The binder covered a mixed surface of phosphoribosylglycinamide formyltransferase, an enzyme of purine biosynthesis: arginine-bearing helices beside loops with both nonpolar and charged side chains. The structures and binding outcomes described here are predictions, with no experimental measurements behind them.

Target sequence: MDSGGASIRIGSVDNPIRLAVFISGSGSGMDALIRHQMSSPSLHQTILVLSNRSDVAGLIKAEAHGIETVVIETDASITASIDRREEHESRIMSVLEEYEIEAVILSGYMRILSPHFVRSWEGRLLNIHPSLLPKYPGAHAHRDALADGASITGCTVHFVDEGVDTGRILAQREVPVLPDDNEQTLSERVKKIEHQLYPEVIDAFAAGKITNN

Starting binder: SREEIAKEIIEKIKKVGEEAEKNGEDPDDVMKKLLDEILEEIGILKLLSVHGKIIELRKKYLDDPVFIKGFNAFDNLFEELEEKYLSEYYNY

Co-folded model of the target and the binder:
């Protein structure tokens, strides 16, 4: 069970599951995860924080915790988009192999991963999305919830598949939408719940309590 | 299914690219029109979701330089669309 789609080993405090966290920005979810790992003995450990963008706050936060960071940007000199995407992911996969990463945690990572990447990490590639999927998929979950007049929204932790926000749902948590909410106030309320839910699901994942699809 | 949608899109790219080559049309112009038609028909989320299958199906035509020229024009426009769509998330 060592090719794409294989389940991970069960982590232990003496040998935690080795995680990479992918970010593109503030890294607040990554920061919450690292703080959770530091607050008590954990079955998982963040080995590496990877960003596709330089100069983002998440890199500073990871470095403040003493966590290794790497920035891997696309090579703009490659003119064909398909070749540029493949070259970028090849460098990412080499780094993941170098650090012996066992699972990838997407936390505000704003790139769609190729089918090859997704298949290689099947069953060990997680994402959190700020809605109650399948409602409000895509990049505008809070705007769409507000436009829909929703009284309830939430967040969803799921495995990543080849679609956008369509992978198997692992857990969800509801968050109220208040009458005076805008995108900022709603996103901050959902974010607080994401910071609780994602570490809980990752705990369960590392403990072998989540079956692979 | 995603596979069926991707197959339809690949066939449209091939056909539009061949007609553009025959007529001396700019592949960027014809592929922009095609992309706009696809977006109107299935929407950005469905198109993003099938993009991986489109990339896989491209492999059947690697020896067809007219197809590859048209495909690259389409895919470069698609990547610009994807980046713009995702960047709107950062602008709240």
């Amino acid at each position: 069970m060592d090719s794409g789609g294989a389940s991970i080993r069960i982590g232990s405090v003496d040998n935690p599951i080795r995680l990479a966290v992918f970010i593109s920005g503030s890294g607040s979810g990554m920061d919450a995860l690292i703080r959770h790992q530091m607050s008590s003995p954990s079955l998982h450990q963040t080995i590496l924080v990877l960003s596709n963008r330089s100069d983002v706050a998440g890199l500073i936060k990871a470095e403040a915790h003493g966590i290794e960071t790497v920035v891997i940007e696309t090579d703009a000199s490659i003119t064909a988009s398909i070749d540029r995407r493949e070259e970028h992911e090849s460098r990412i996969m080499s780094v993941l192999e170098e650090y012996e990463i066992e699972a990838v945690i997407l936390s505000g990572y704003m790139r769609i991963l190729s089918p090859h990447f997704v298949r290689s990490w099947e069953g060990r590639l997680l994402n959190i999305h700020p809605s109650l999927l399948p409602k409000y998929p895509g990049a505008h979950a809070h705007r769409d919830a507000l436009a829909d007049g929703a009284s309830i929204t939430g967040c969803t932790v799921h495995f990543v598949d080849e679609g956008v926000d369509t992978g198997r749902i692992l857990a969800q948590r509801e968050v109220p939408v208040l009458p005076d909410d805008n995108e900022q106030t709603l996103s901050e309320r959902v974010k607080k719940i994401e910071h609780q839910l994602y570490p809980e699901v990752i705990d369960a994942f590392a403990a072998g309590k989540i079956t692979n699809n | 299914s995603r596979e069926e949608i991707a197959k339809e899109i690949i066939e449209k790219i091939k056909k539009v690219g061949e007609e553009a080559e025959k007529n001396g049309e700019d592949p960027d112009d014809v592929m922009k029109k095609l992309l706009d038609e696809i977006l109107e028909e299935i929407g950005i989320l469905k198109l993003l979701s099938v993009h991986g299958k489109i990339i896989e199906l491209r492999k059947k035509y690697l020896d067809d330089p007219v197809f590859i020229k048209g495909f690259n024009a389409f895919d470069n426009l698609f990547e610009e669309l994807e980046e713009k769509y995702l960047s709107e998330y950062y602008n709240y």

The 92-residue binder met this surface mainly through its third and fourth helices and its tail. The starting design served as the first lead, and each variant was built on the current lead and compared with it.

## Variant 1: positions 2, 45 and 85

The first edits were Arg2→Ile/Leu45→Met/Tyr85→Leu. Arg2 had bonded to target Asp161 and Thr166, Leu45 had rested on target Pro137, and Tyr85 had lain against target Ala139 and His140, hydrogen-bonding to the Ala139 backbone. The combination was predicted to impair binding severely and was dropped. No reliable binding geometry emerged, so the damage could not be assigned to one edit.

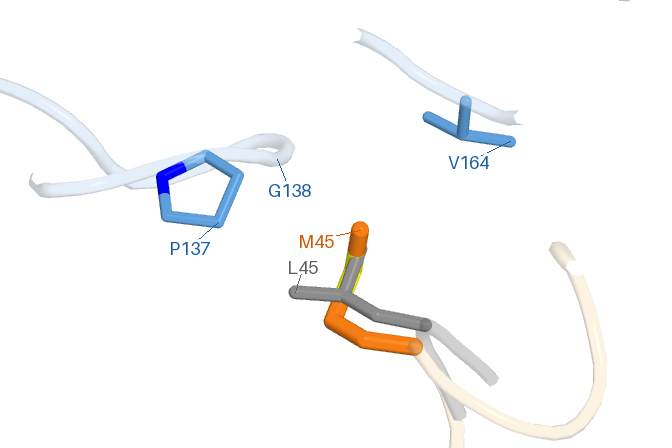
Leu45→Met is shown near target Pro137, Gly138 and Val164, with the old side chain gray, the new one orange and target residues blue. In every panel, a dashed line is a polar contact in that particular model; a bond that most other predictions lack is treated as absent in the text.

## Variant 2: position 58

Arg58→Asp changed a third-helix residue that had leaned on target Ile82. Predicted affinity decreased, and Arg58 stayed. Aspartate hardly reached Ile82, probably because it lacks arginine's long aliphatic stem. New contacts from binder Glu56 to target Pro115 and binder Phe71 to target Ile82 did not compensate.

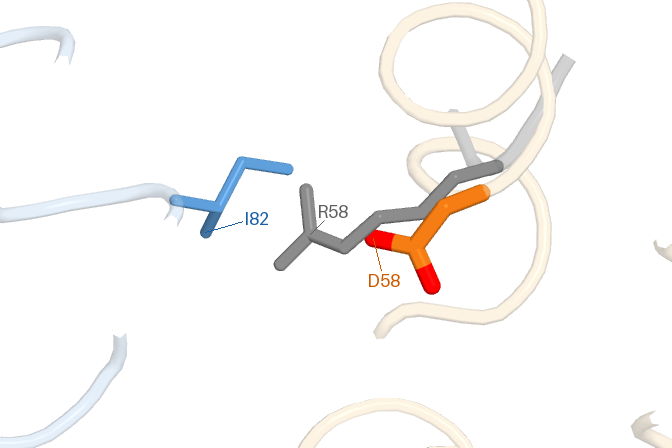
Arg58→Asp is shown with target Ile82.

## Variant 3: position 79

Glu79→Asp shortened a fourth-helix acid that had touched target Ser81 and paired with target Arg84. This was predicted to improve binding and became the current lead. Aspartate kept both contacts and added a salt bridge to target Arg85, suggesting that the shorter chain placed its charge better between the arginines. Binder Lys53 also lost a like-charge approach to target Arg119.

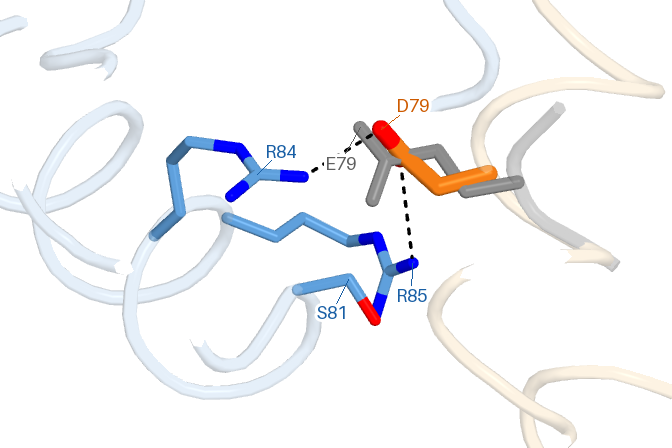
Glu79→Asp is shown with target Ser81, Arg84 and Arg85.

## Variant 4: position 53

Lys53→Asn replaced a third-helix lysine that had formed a salt bridge with target Glu162. Predicted affinity was essentially unchanged, and the lead kept lysine. Asparagine made no lasting contact, but binder Glu56 no longer sat close to Glu162, so relief of that repulsion may have offset the lost bridge.

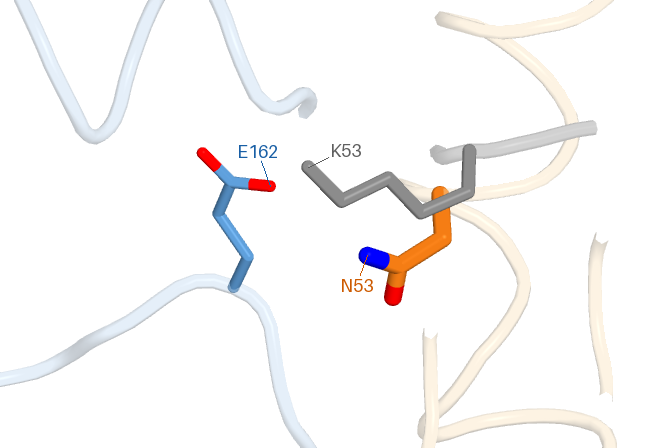
Lys53→Asn is shown with target Glu162.

## Variant 5: position 55

Ile55→Tyr put an aromatic ring where the third helix had touched target Ile82. The variant was predicted to bind far worse and was set aside. It found no dependable placement on the target; the ring may have been too bulky for this spot.

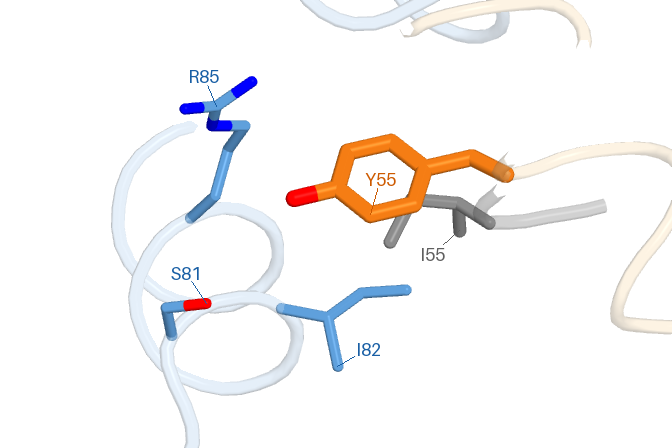
Ile55→Tyr is shown with target Ser81, Ile82 and Arg85.

## Variant 6: positions 51 and 86

His51→Tyr/Leu86→Tyr altered both main interface helices. His51 had only grazed target Arg85, while Leu86 had packed against target Met110 and Arg111. The pair was predicted to stabilize the complex and entered the current lead.

Tyr51 now lay against Arg85, and Tyr86 against target Met110 and Ala139. Binder Glu82 and Glu88 gained salt bridges to target Arg85 and Arg143, respectively, and the binder's Tyr92 backbone bonded to target Ser26, although binder Asp75 lost its bridge to Arg85. The larger rings plausibly filled the interface better, but their separate contributions were unresolved.

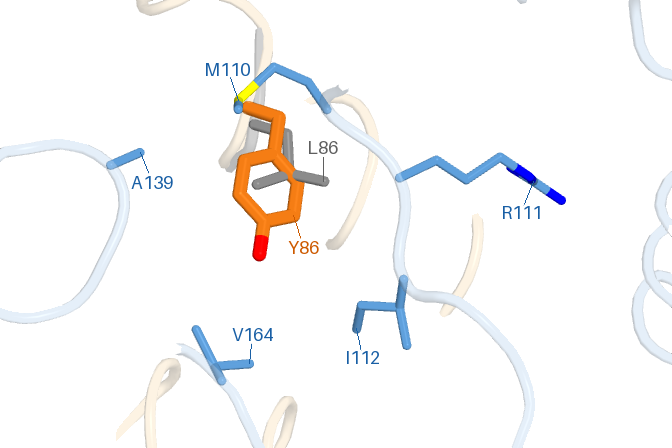
Leu86→Tyr is shown with target Met110, Arg111, Ile112, Ala139 and Val164.

## Variant 7: position 56

Glu56→Arg reversed a third-helix charge that had touched target Pro115, paired with target Arg119 and sat near target Glu162. Predicted affinity fell sharply, so glutamate remained. Arginine bridged to Glu162 but gave up Pro115 and Arg119, and binder Arg2 and Ser49 lost contacts too. The new salt bridge was apparently a poor substitute for the old one.

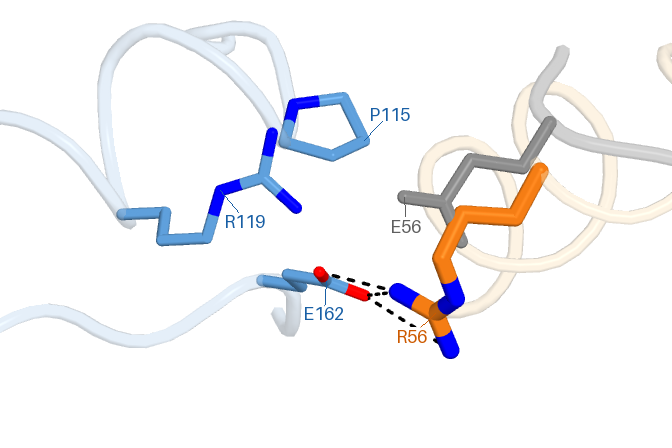
Glu56→Arg is shown with target Pro115, Arg119 and Glu162.

## Variant 8: position 2

Arg2→Leu removed the first-helix arginine that had bonded to target Asp161 and Thr166. The edit was computed to be neutral and was not kept. Leucine held no persistent contact, and binder Lys53 and Glu56 both lost their interactions with target Glu162. The arginine's bonds seemed dispensable, perhaps because water competes well for them.

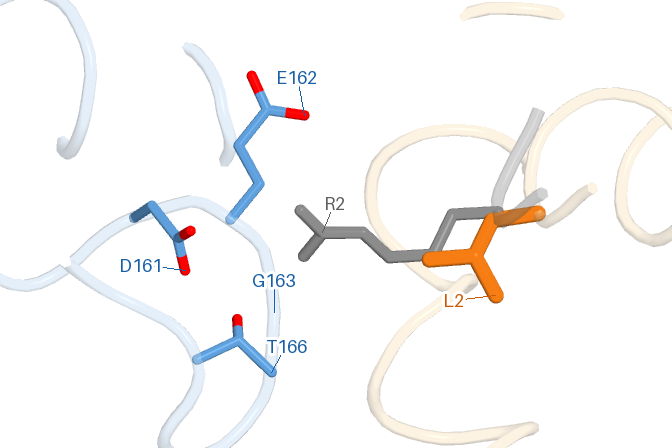
Arg2→Leu is shown with target Asp161, Glu162, Gly163 and Thr166.

## Variant 9: position 51

Tyr51→Val exchanged the ring lying on target Arg85 for a small branched side chain. This was predicted to destabilize the complex greatly, and tyrosine stayed. Valine made no steady contact, presumably lacking the reach. Binder Leu45 also left target Val164 and binder Asn76 lost a backbone bond to target Ser81, though binder Tyr86 picked up target Ile112.

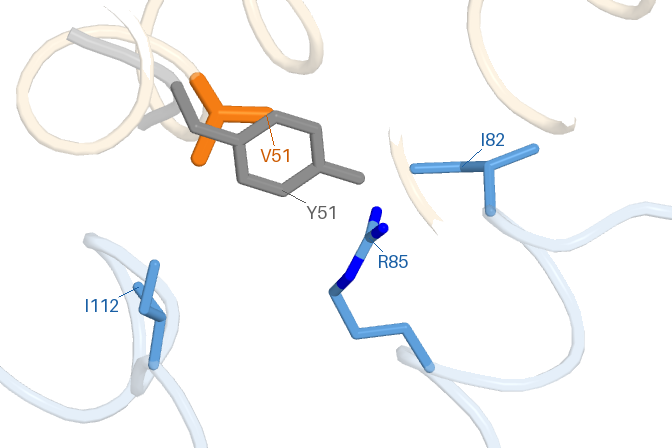
Tyr51→Val is shown with target Ile82, Arg85 and Ile112.

## Variant 10: position 56

Glu56→Gln neutralized the acid on target Pro115, between target Arg119 and Glu162, while preserving its shape. The variant was predicted to bind much worse and was discarded. Glutamine still touched Pro115 and avoided repelling Glu162, but could not form the Arg119 salt bridge. Together with the arginine result, this pointed to the negative charge as the important feature.

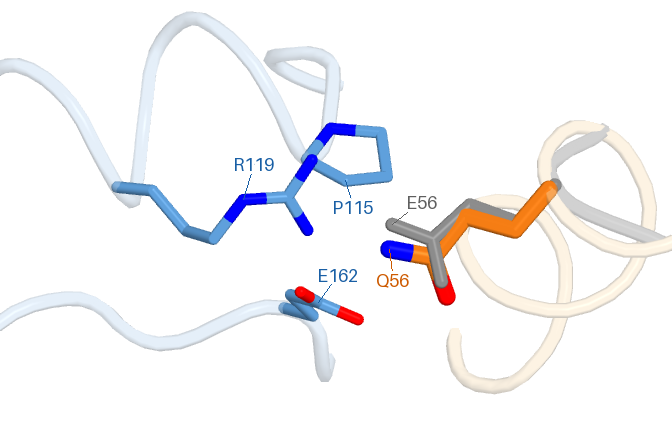
Glu56→Gln is shown with target Pro115, Arg119 and Glu162.

## Variant 11: positions 2, 78 and 85

Next came Arg2→Ala/Phe78→Trp/Tyr85→Phe. Arg2 had engaged target Asp161 and Thr166, Phe78 had packed against target Ile112, and Tyr85 had covered target Gly138 to His140, bonding to the Ala139 backbone. The set was computed to be strongly unfavorable, leaving the lead unchanged.

Ala2 lost its partners, Trp78 merely brushed target Ser81 and Arg85, and Phe85 lost the hydrogen bond and His140. Binder Tyr51 also came off Arg85. Since leucine had been tolerated at position 2, the aromatic edits were likelier causes, though neither was tested alone.

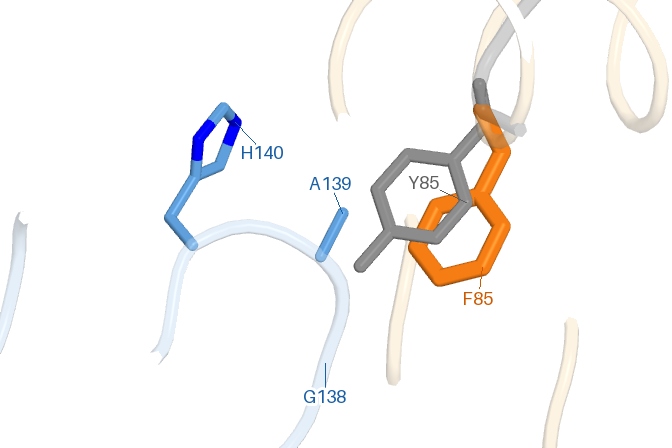
Tyr85→Phe is shown with target Gly138, Ala139 and His140.

## Variant 12: positions 45, 48 and 51

Leu45→Ile/Leu48→Tyr/Tyr51→Ser reshaped the third helix, where Leu45 had touched target Pro137 and Val164, Leu48 target Ile112, and Tyr51 target Arg85. Predicted affinity decreased steeply, and the edits were dropped. The binder had no convincing position on the target. Losing the Tyr51 ring might have sufficed, judging from valine, but the other edits could have contributed.

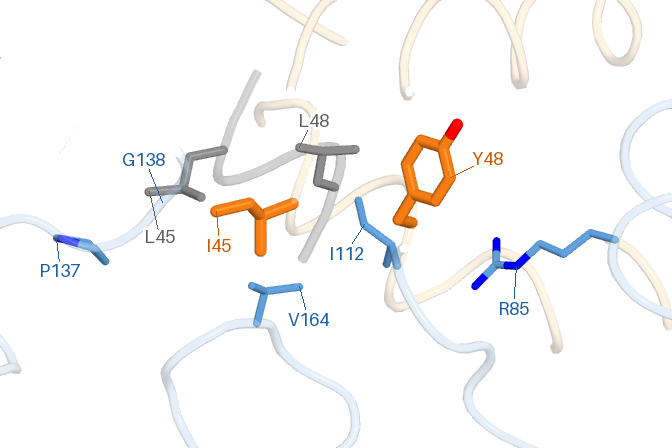
Leu45→Ile/Leu48→Tyr is shown with target Arg85, Ile112, Pro137, Gly138 and Val164.

## Variant 13: positions 45 and 88

Leu45→Phe/Glu88→Ala changed the leucine on target Pro137 and Val164, and a tail acid bonded to target His140 and Arg143. The pair was predicted to impair binding heavily and was not adopted. Phe45 kept both partners, but Ala88 lost its own, and binder Ser49 came away from target Gly163 and Val164. Either the missing acid or displacement by the larger ring could have been responsible.

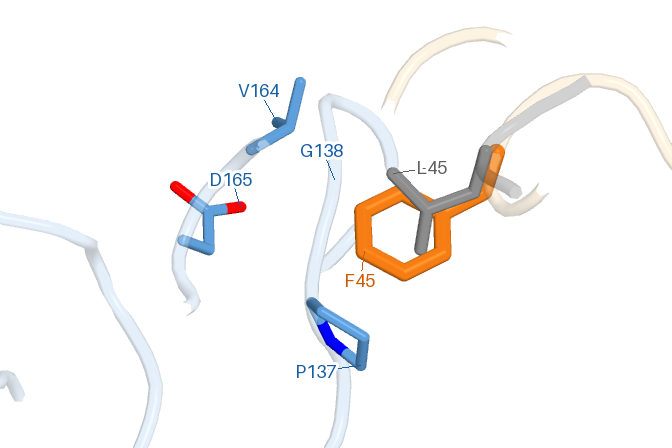
Leu45→Phe is shown with target Pro137, Gly138, Val164 and Asp165.

## Variant 14: positions 55, 79 and 88

Ile55→Lys/Asp79→Asn/Glu88→Ala replaced an isoleucine touching target Ile82 and Pro115, along with the acids paired with target Arg84, Arg85 and Arg143. The variant was predicted to bind far worse and went no further. No trustworthy complex emerged. Removing acids while adding a lysine probably suited this arginine-rich surface poorly.

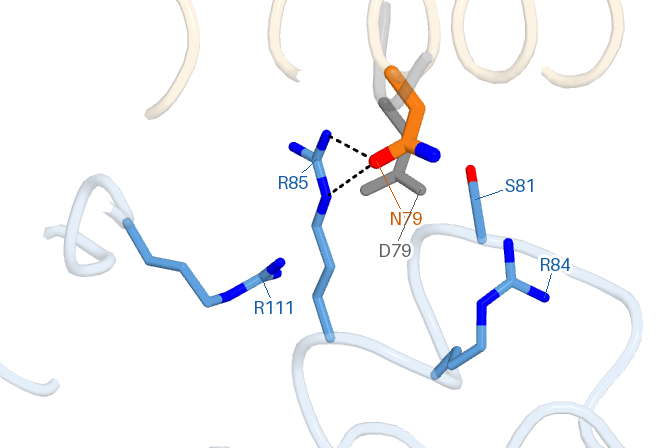
Asp79→Asn is shown with target Ser81, Arg84, Arg85 and Arg111.

## Variant 15: positions 49, 55 and 84

In Ser49→Asp/Ile55→Ser/Lys84→Glu, Ser49 had touched target Gly163 and Val164 and bonded to the latter's backbone. Ile55 had contacted target Ile82 and Pro115, while fourth-helix Lys84 had no regular partner. Predicted affinity increased, making this the current lead.

Asp49 kept only the backbone bond, Ser55 scarcely touched the target, Glu84 remained unpaired, and binder Arg2 lost its bridge to target Asp161. These contacts did not explain the gain. A more negative binder may have complemented the target's arginines, but no edit could be credited individually.

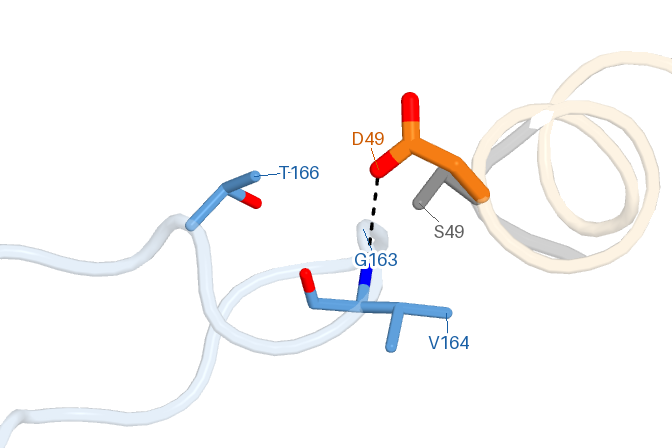
Ser49→Asp is shown with target Gly163, Val164 and Thr166.

## Variant 16: position 51

Tyr51→Asp placed an acid where the ring had packed against target Arg85 and Ile112. This was computed to be highly unfavorable, and tyrosine was retained. Aspartate formed a salt bridge with Arg85, but the packing disappeared, as did binder Asn76's backbone bond to target Ser81. As with valine, the likely deficit was the ring's broad contact surface.

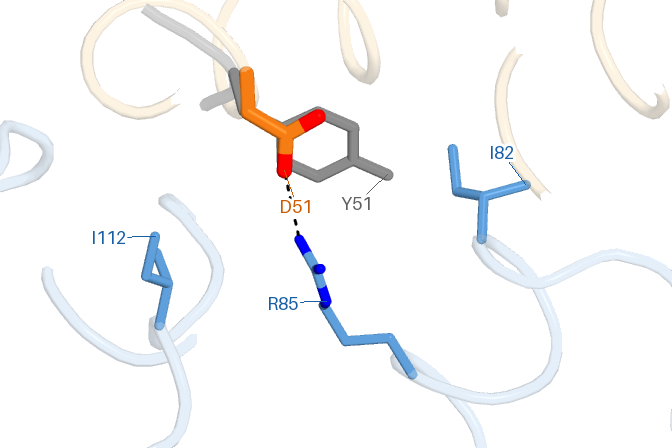
Tyr51→Asp is shown with target Ile82, Arg85 and Ile112.

## The resulting design

Variant 15 was the best overall, predicted to bind far better than the starting design, with a confidently modelled interface. It carried Ser49→Asp/His51→Tyr/Ile55→Ser/Glu79→Asp/Lys84→Glu/Leu86→Tyr.

Final binder: SREEIAKEIIEKIKKVGEEAEKNGEDPDDVMKKLLDEILEEIGILKLLDVYGKISELRKKYLDDPVFIKGFNAFDNLFDELEEEYYSEYYNY

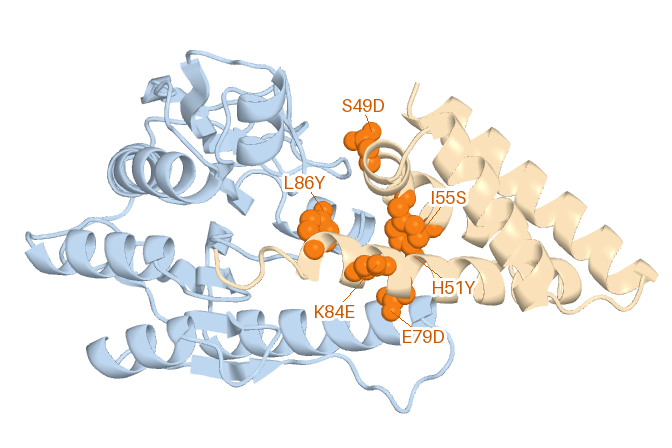
The final complex is shown with the target pale blue, the binder pale orange and side chains differing from the start as orange spheres.

## What the target wanted

The predictions favored well-placed acids and aromatic packing. Single edits supported glutamate at binder position 56 for target Arg119, aspartate at 79 for target Arg84 and Arg85, tyrosine at 51 against target Arg85 and Ile112, and the long arginine at 58 against target Ile82.

Support was less direct for binder Leu45 on target Pro137 and Val164, Phe78 on target Ile112, Tyr85 and Tyr86 around target Ala139, and Glu88 beside target Arg143, all changed only in combinations. Binder Asp75 and Asn76 bonded to target Ser81, and Glu82 to target Arg85, but none was edited. Binder Arg2 and Lys53 appeared replaceable.

The predictions argued against neutralizing or reversing the charge at binder position 56, putting a bulky ring at 55, or shrinking the side chain at 51, even in exchange for a salt bridge.